# Substitutions in a minibinder against a Streptomyces DUF4873 protein

Target, a DUF4873 domain-containing protein from Streptomyces: MNDDEVYDGPASLTVAGVAQEARVRLAGRIDPIDGKYHWQGTVVAASSPEKLSGGLAVSVTIGSRTAEGRLAEQTPWGSYSITGVGAPPFDQAELD

Starting binder, a three-helix design of 63 residues: SPEDAAHEAMLRQFSPKTLRIFLRQTEDYLERAAKDPKADPDAIRAARRHYARIERVLERQNQ

Structure prediction before any mutation:
Amino acid sequence: MNDDEVYDGPASLTVAGVAQEARVRLAGRIDPIDGKYHWQGTVVAASSPEKLSGGLAVSVTIGSRTAEGRLAEQTPWGSYSITGVGAPPFDQAELD
Amino acid sequence: SPEDAAHEAMLRQFSPKTLRIFLRQTEDYLERAAKDPKADPDAIRAARRHYARIERVLERQNQ
């Protein structure tokens, strides 16, 4: 089994109460030192990318799960990095 | 303690299957750290504490 399992698929991103459709690629793991789950990845595509900017707090919803994250600066390729701490919006166990 | 309770509340958001994955990942870290002379003893102690916390949460869910 691969330790670098990834969620790659659709998500809803909500910024300041306004939701949009997106595709995300997310992964995470427990940090054994701080005891918290850390997840990170990219917003690969977004339906309203002009409403995104680095530094924004976002809510990420996949199915019935919603988690809080934060966007980093947009890359030269148009994607955003995103990070979060705590329960992720994807189910780690279902990535198998 | 309040910090411990908050930590356990976070862990309760995960399924038992996922918590077992976390135990394996923490155990893997501890096994590597035991062989690494550069490993920080404070980090090892923290990881053992977190392992025990995950076990406690799992035990409560199985009752």

One side of the target site runs from Arg29 to Tyr37, with nonpolar side chains at Ile30, Pro32 and Ile33. All three binder helices touch this stretch. The other side runs from target Gly86 to Ala93 and meets binder Met10, Gln13, Phe14, Lys17 and Thr18.

Each round makes two substitutions in the baseline, the best binder so far. All structures and binding effects here are computed, so experiments might show something different.

## 1. His7 to Gln and Gln25 to Phe

Does this pair weaken the interaction between binder and target?

Prediction: Yes, it weakens it greatly, and the baseline stays.

In the baseline, binder His7 in helix 1 rests against target Lys36, and Gln25 in helix 2 against target Ile30. Phenylalanine might seem a good partner for isoleucine, but the variant cannot be placed reliably on the target, so its contacts offer no explanation.

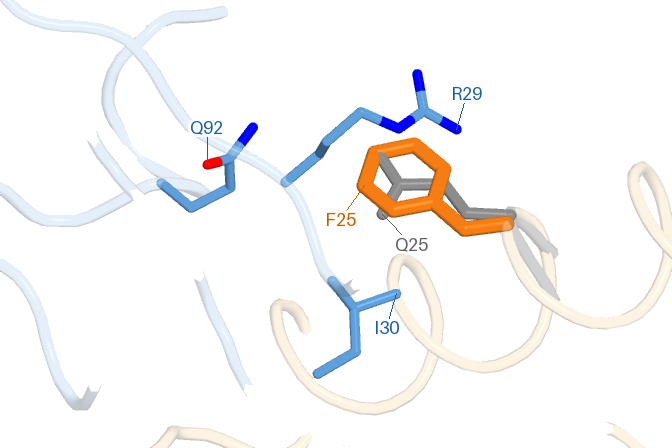
Gln25 to Phe, overlaid on the earlier pose, with the old side chain gray, the new one orange, and target Arg29, Ile30 and Gln92 blue. Dashes in these pictures mark polar contacts in a single prediction; the text counts only contacts that most of the models share.

## 2. Met10 to Ile and Phe22 to His

Imagine a binder that differs from the baseline only by these substitutions. How would its affinity compare?

Prediction: Much lower, so neither is kept.

Binder Met10 lies against target Lys36 and Gly86, while Phe22 covers target Ile30 and Tyr37. A polar ring may suit that patch poorly, or branched isoleucine may lack methionine's reach. No dependable bound structure emerges to test either idea.

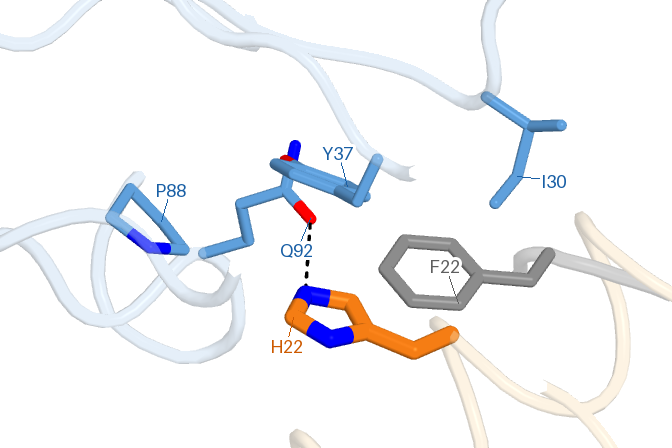
Phe22 to His, with target Ile30, Tyr37, Pro88 and Gln92.

## 3. Gln13 to Asn and Phe14 to Tyr

What do these substitutions do to binding?

Prediction: They weaken it sharply and are dropped.

Binder Gln13 touches target Ala87, and Phe14, in the loop after helix 1, nestles against target Tyr37, Ala87 and Pro88. The variant's placement is uncertain. Tyrosine's hydroxyl may be hard to accommodate there, though the shorter residue 13 could also matter.

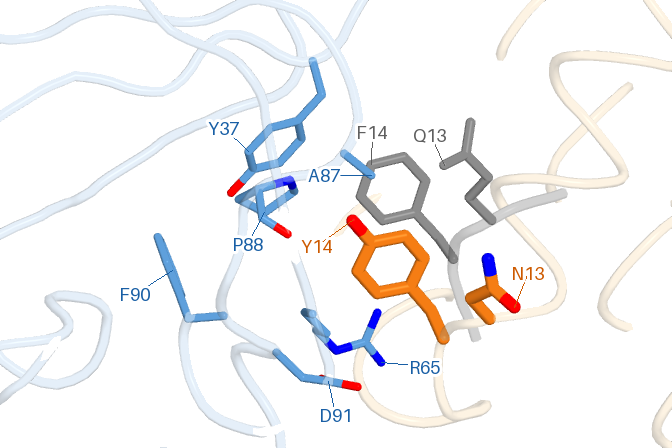
Phe14 to Tyr and Gln13 to Asn, with target Tyr37, Ala87 and Pro88.

## 4. Lys17 to Tyr and Ala47 to Ile

Does binding rise after these substitutions?

Prediction: No, it falls steeply, and the baseline stands.

Binder Lys17 in helix 2 touches target Ala93, and Ala47 in helix 3 meets target Pro32. Where alanine already reaches the target, isoleucine may crowd it, but the new complex is too uncertain to confirm this.

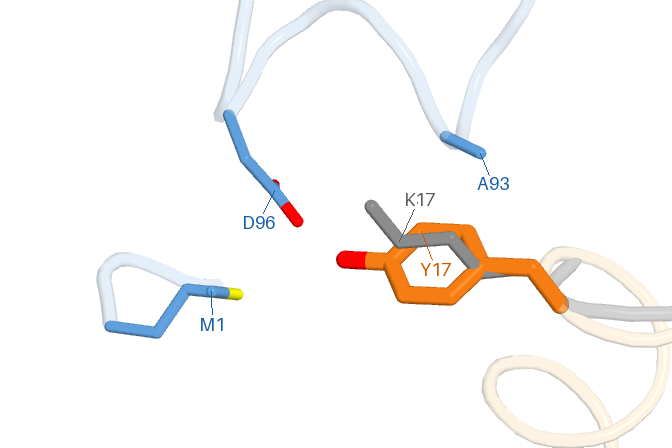
Lys17 to Tyr, overlaid on the earlier pose, with target Met1, Ala93 and Asp96.

## 5. Phe22 to Leu and His50 to Tyr

Would you expect this pair to loosen the binder's hold?

Prediction: Yes, it loosens considerably, and the pair is dropped.

Binder His50 in helix 3 hydrogen-bonds to the backbone of target Ile33 and lies along Ile33 to Gly35. Tyrosine may be too long for that bond. Leucine, meanwhile, offers target Ile30 and Tyr37 a smaller nonpolar partner. No reliable pose emerges, and this round cannot separate the two effects.

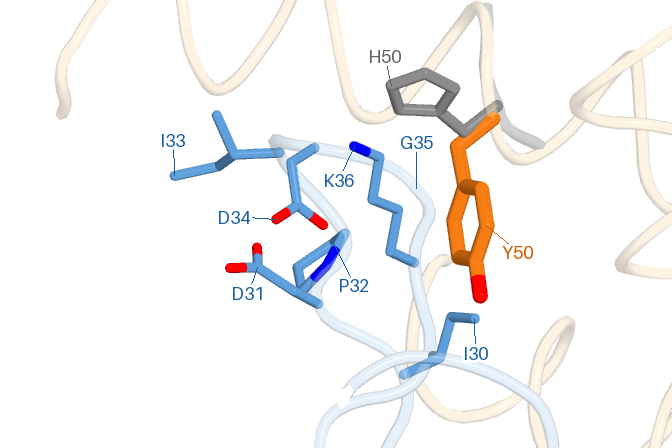
His50 to Tyr, overlaid on the earlier pose, with target Ile30 through Lys36.

## 6. Lys17 to Val and Ala43 to Ile

Do these substitutions weaken the interaction?

Prediction: Yes, severely, so the starting design remains the baseline.

Binder Lys17 meets target Ala93, and Ala43 in helix 3 meets target Ile33. Both replacements branch close to the backbone, which generally suits helices less well. That is only a possible cause, since the variant finds no convincing place on the target.

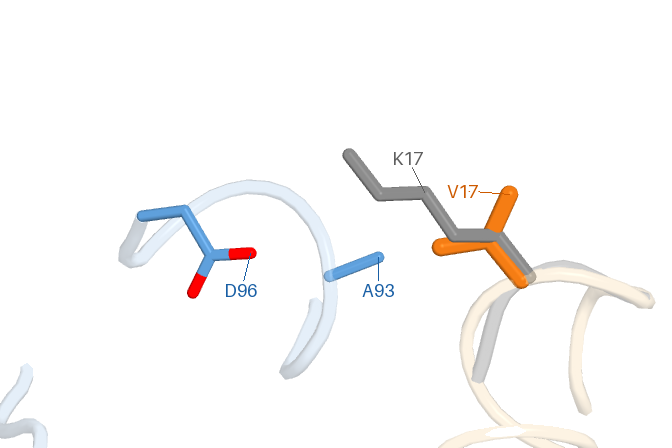
Lys17 to Val, overlaid on the earlier pose, with target Ala93 and Asp96.

## 7. Thr18 to Glu and Gln61 to Met

How would affinity compare in a binder carrying just these two substitutions?

Prediction: Much higher, and this becomes the baseline.

Binder Thr18 in helix 2 touches target Gln92 and hydrogen-bonds to the backbone of Ala93. The longer, negative Glu18 forms a salt bridge with target Arg65, bonds to the backbone of Gln92 and lies along Asp91 to Ala93. These gains apparently outweigh the like charge of target Asp91 nearby. Binder residue 61 makes no lasting target contact in either form, so Glu18 is the likelier cause, though it is not tested alone.

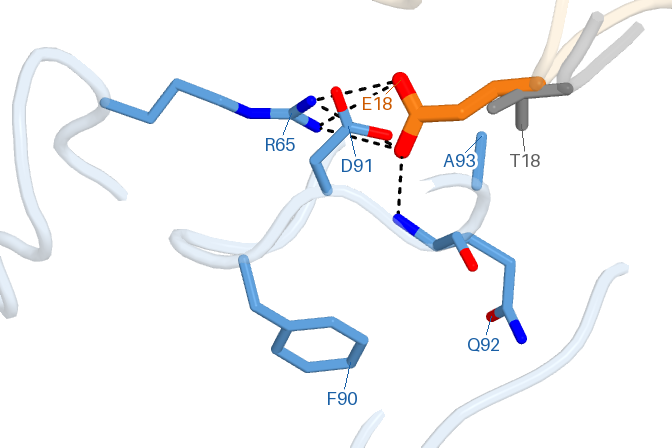
Thr18 to Glu, with target Arg65, Asp91, Gln92 and Ala93.

## 8. Glu18 to Arg and Tyr29 to Asn

What does this pair do to binding?

Prediction: It weakens binding greatly and is discarded.

Arginine puts a positive charge where binder Glu18 pairs with target Arg65. Asparagine removes the helix 2 ring that covers target Pro32 and Ile33. Either could be costly, and the variant's own contacts cannot be established.

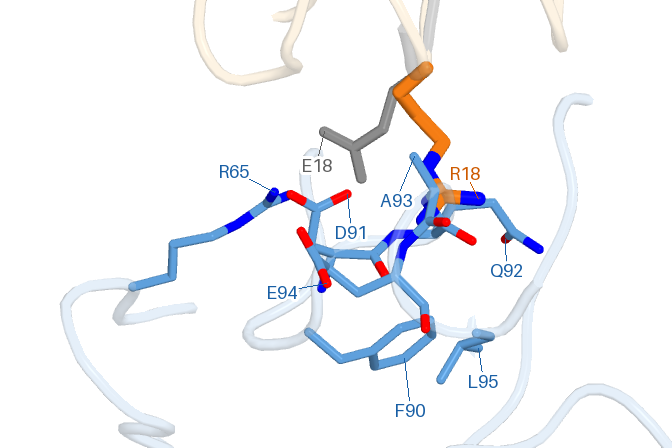
Glu18 to Arg, overlaid on the earlier pose, with target Arg65 and Phe90 through Leu95.

## 9. His7 to Asn and His50 to Asn

Does binding rise when both histidines become asparagine?

Prediction: Yes, it rises, and both substitutions carry forward.

In the baseline, binder His50 hydrogen-bonds to the backbone of target Ile33 and Gly35. Asn50 bonds to the backbone of target Pro32 and Ile33 and still touches Gly35. Binder residue 7 only grazes the target before and after. Elsewhere, binder Met10 gains contact with target Lys36, and Ala46 with target Ile33. A compact amide may let the target loop settle more snugly, though the credit belongs to the pair.

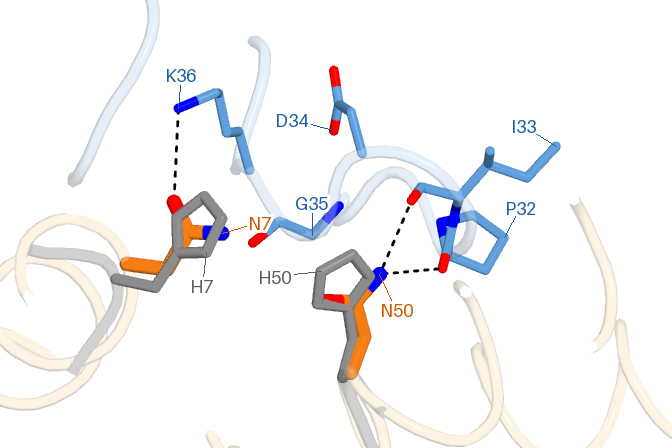
His50 to Asn and His7 to Asn, with target Pro32 through Lys36.

## 10. Glu18 to Arg and Gln25 to Lys

Would you expect these substitutions to loosen the hold?

Prediction: Yes, it loosens, and the baseline stays.

Binder Arg18 gives up the bridge to target Arg65 and pairs with target Glu5 and Asp96. Lys25 keeps the contact with target Ile30. Binder Phe14 and Lys17 pick up new contacts, but Lys17 and Ile21 both leave target Ala93. The new salt bridges seem not to repay the lost arrangement.

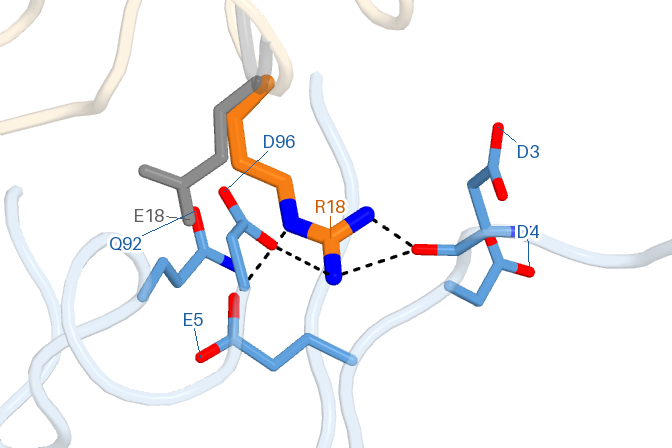
Glu18 to Arg, with the old binder overlaid on the new pose, beside target Glu5, Gln92 and Asp96.

## 11. Glu18 to Val and Asn50 to Met

Does this pair weaken the interaction?

Prediction: Yes, by a wide margin, and neither is kept.

Valine cannot form a salt bridge with target Arg65, and methionine cannot donate asparagine's hydrogen bonds to the backbone of target Pro32 and Ile33. Losing polar anchors on both sides is a plausible cause, although the variant has no trustworthy pose.

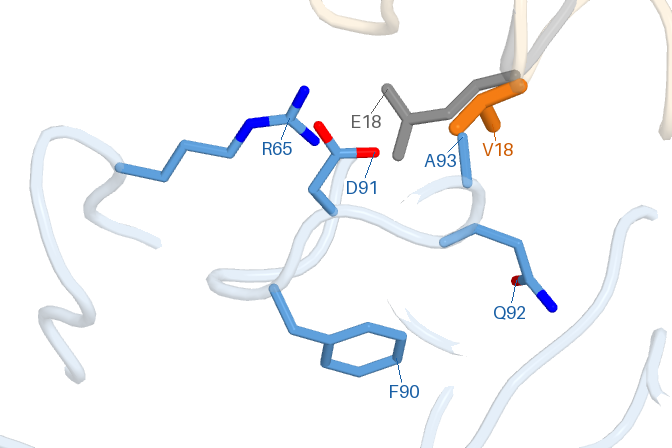
Glu18 to Val, overlaid on the earlier pose, with target Arg65 and Phe90 through Ala93.

## 12. Glu3 to Gln and Lys17 to Trp

Imagine the baseline with only these substitutions. How would its affinity compare?

Prediction: Lower, so the baseline stands.

Binder residue 3 in helix 1 has no consistent target contact either way. Trp17 touches target Gln92 where lysine touches Ala93. Binder Glu18 and Ile21 also lose contact with target Ala93, and Glu18 with target Asp91, suggesting that the bulky ring disturbs its neighbours' fit.

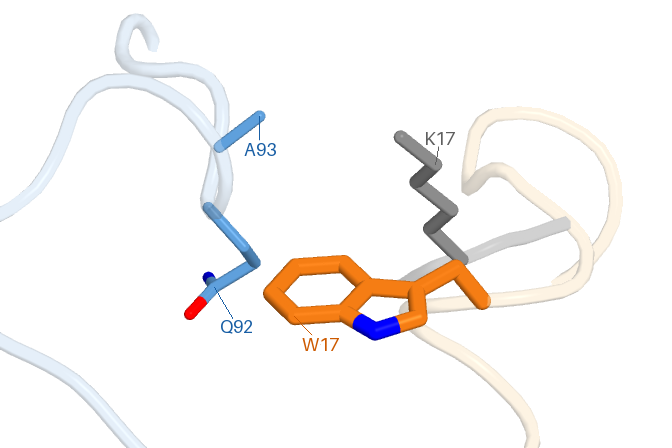
Lys17 to Trp, with target Gln92 and Ala93.

## 13. Phe14 to Lys and Gln25 to Tyr

What happens to binding with this pair?

Prediction: It weakens sharply, and the pair is dropped.

Lysine replaces the ring beside target Tyr37, Ala87 and Pro88 with a charged chain, while tyrosine adds bulk near target Ile30. The bound arrangement is unresolved. Together with round 3, this suggests a preference for a nonpolar ring at binder position 14, without isolating it.

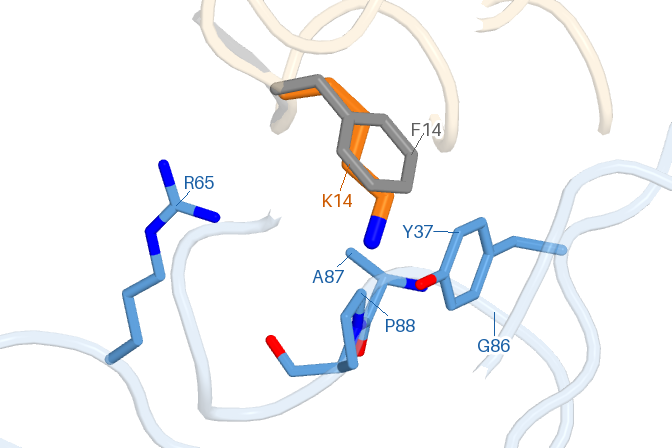
Phe14 to Lys, overlaid on the earlier pose, with target Tyr37, Arg65, Ala87 and Pro88.

## 14. Glu18 to Gln and Phe22 to Lys

Does binding rise after these substitutions?

Prediction: No, it falls far below the baseline, which stays.

Binder Gln18 has glutamate's shape without its charge. It loses the bridge to target Arg65 and the backbone bond, and merely touches target Gln92. Binder Lys22 still meets target Ile30 and Tyr37 and adds a salt bridge to target Glu5. Binder Phe14 loses target Ala87, and Lys17 and Ile21 lose target Ala93. Again, a salt bridge elsewhere appears a poor exchange.

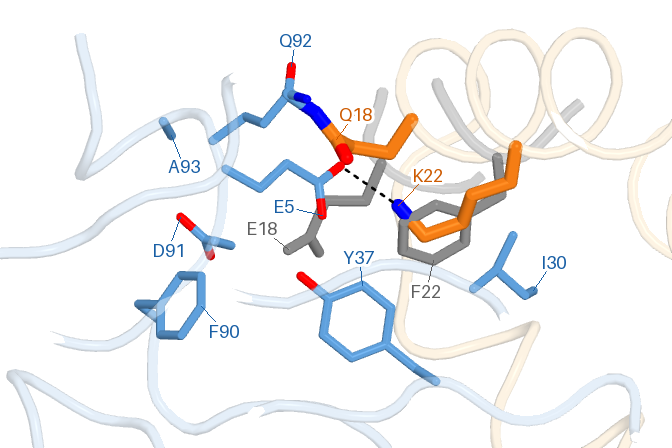
Glu18 to Gln and Phe22 to Lys, with target Glu5, Ile30, Tyr37 and Gln92.

## 15. Ser15 to Asn and Phe22 to Leu

Would you expect this pair to loosen the binder's hold?

Prediction: No, it tightens it, giving a new baseline.

Ser15, in the binder's loop, only brushes the target, whereas Asn15 hydrogen-bonds to target Asp91. Binder Leu22 keeps the contacts with target Ile30 and Tyr37. Binder Asn7 gains a bond to the backbone of target Asp34, and Gln25 a contact with target Arg29, while Thr26 leaves target Pro32. The new hydrogen bonds may explain the gain. Since leucine is tolerated here, His50 to Tyr becomes the likelier problem in round 5, although that baseline differs.

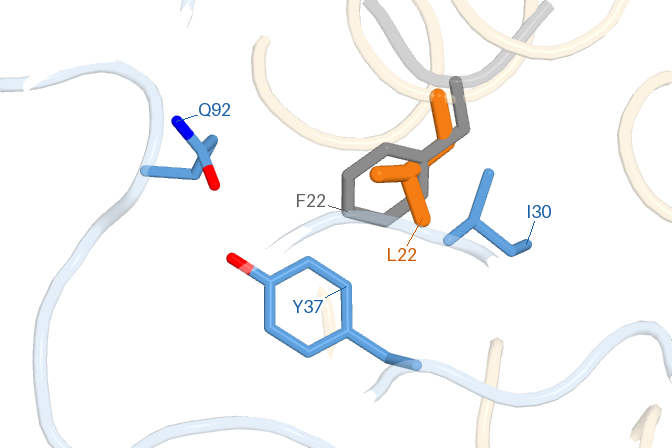
Phe22 to Leu, with target Ile30, Tyr37 and Gln92.

## 16. Leu22 to Ile and Gln25 to Phe

Do these substitutions weaken the interaction?

Prediction: Yes, greatly, and both are discarded.

Binder Ile22 retains leucine's partners, target Ile30 and Tyr37. Gln25, however, lies against target Arg29 and hydrogen-bonds to the backbone of Ile30, and Phe25 trades both for contact with target Glu5. That loss is the more visible explanation, though isoleucine's branching may also strain helix 2.

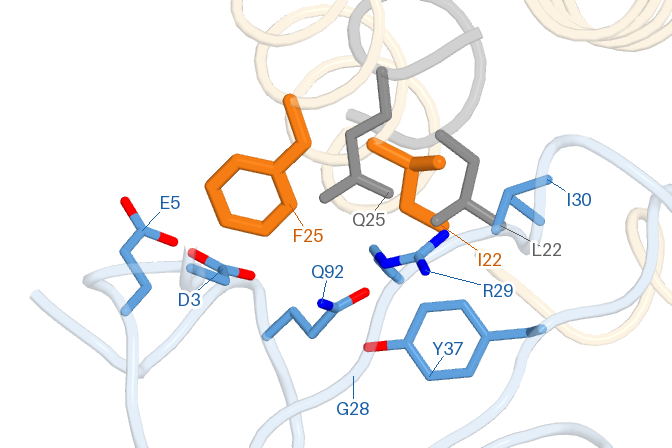
Gln25 to Phe and Leu22 to Ile, with target Glu5, Arg29, Ile30 and Tyr37.

## 17. Gln13 to Arg and Ala46 to Glu

How would a binder differing only by this pair compare in affinity?

Prediction: Roughly unchanged, and the baseline is retained.

Binder Arg13 keeps the contact with target Ala87 and adds a hydrogen bond to the backbone of target Thr66. Glu46 in helix 3 touches target Ile33 as alanine does, while binder Lys17 loses target Ala93. The gain and loss may cancel, or both may matter little.

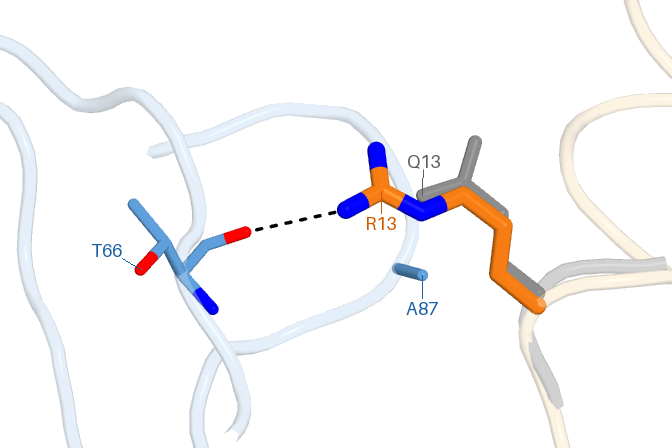
Gln13 to Arg, with target Thr66 and Ala87.

## 18. Glu18 to Val and Gln25 to Asp

What do these substitutions do to binding?

Prediction: They weaken it severely, and neither is kept.

Binder Val18 touches only target Gln92, without glutamate's salt bridge or backbone bond. Asp25 pairs with target Arg29 but loses the bond to target Ile30. Binder Lys17 swaps target Ala93 for a bridge to Asp96, Asn15 loses its bond to target Asp91, and Ile21 leaves target Gln92. The added charge pairs apparently cannot replace this network.

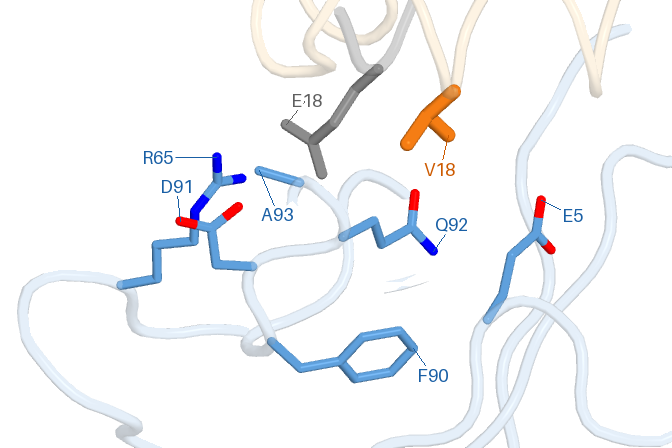
Glu18 to Val, with target Arg65, Asp91, Gln92 and Ala93.

## What this target wants from a binder

The best design comes from round 15 and is predicted to bind far better than the start. It carries His7 to Asn, Ser15 to Asn, Thr18 to Glu, Phe22 to Leu, His50 to Asn and Gln61 to Met.

Final binder: SPEDAANEAMLRQFNPKELRILLRQTEDYLERAAKDPKADPDAIRAARRNYARIERVLERMNQ

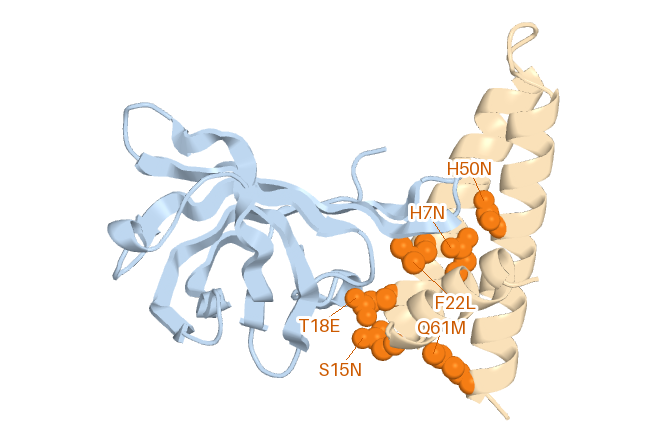
The final complex, with the target pale blue, the binder pale orange and the side chains that differ from the start as orange spheres.

The predictions favor glutamate at binder position 18, reaching target Arg65 and the Gln92 backbone. They also favor amides that can hydrogen-bond: Asn15 to target Asp91, and Asn7, Gln25 and Asn50 to the target backbone from Ile30 to Asp34.

For nonpolar contact, they favor keeping binder Phe14 against target Tyr37, Ala87 and Pro88, and leucine or phenylalanine at 22 against target Ile30 and Tyr37. Binder Met10, Lys17, Ile21, Tyr29 and the small alanines at 43 and 47 support the fit, while positions 13 and 46 tolerate arginine and glutamate together.

Because substitutions come in pairs, each preference is an inference. On that basis, the predictions argue against removing the negative charge at 18, adding polarity at 14 or 22, placing aromatic rings at 17 or 25, putting tyrosine or methionine at 50, and gaining a salt bridge at the cost of established contacts.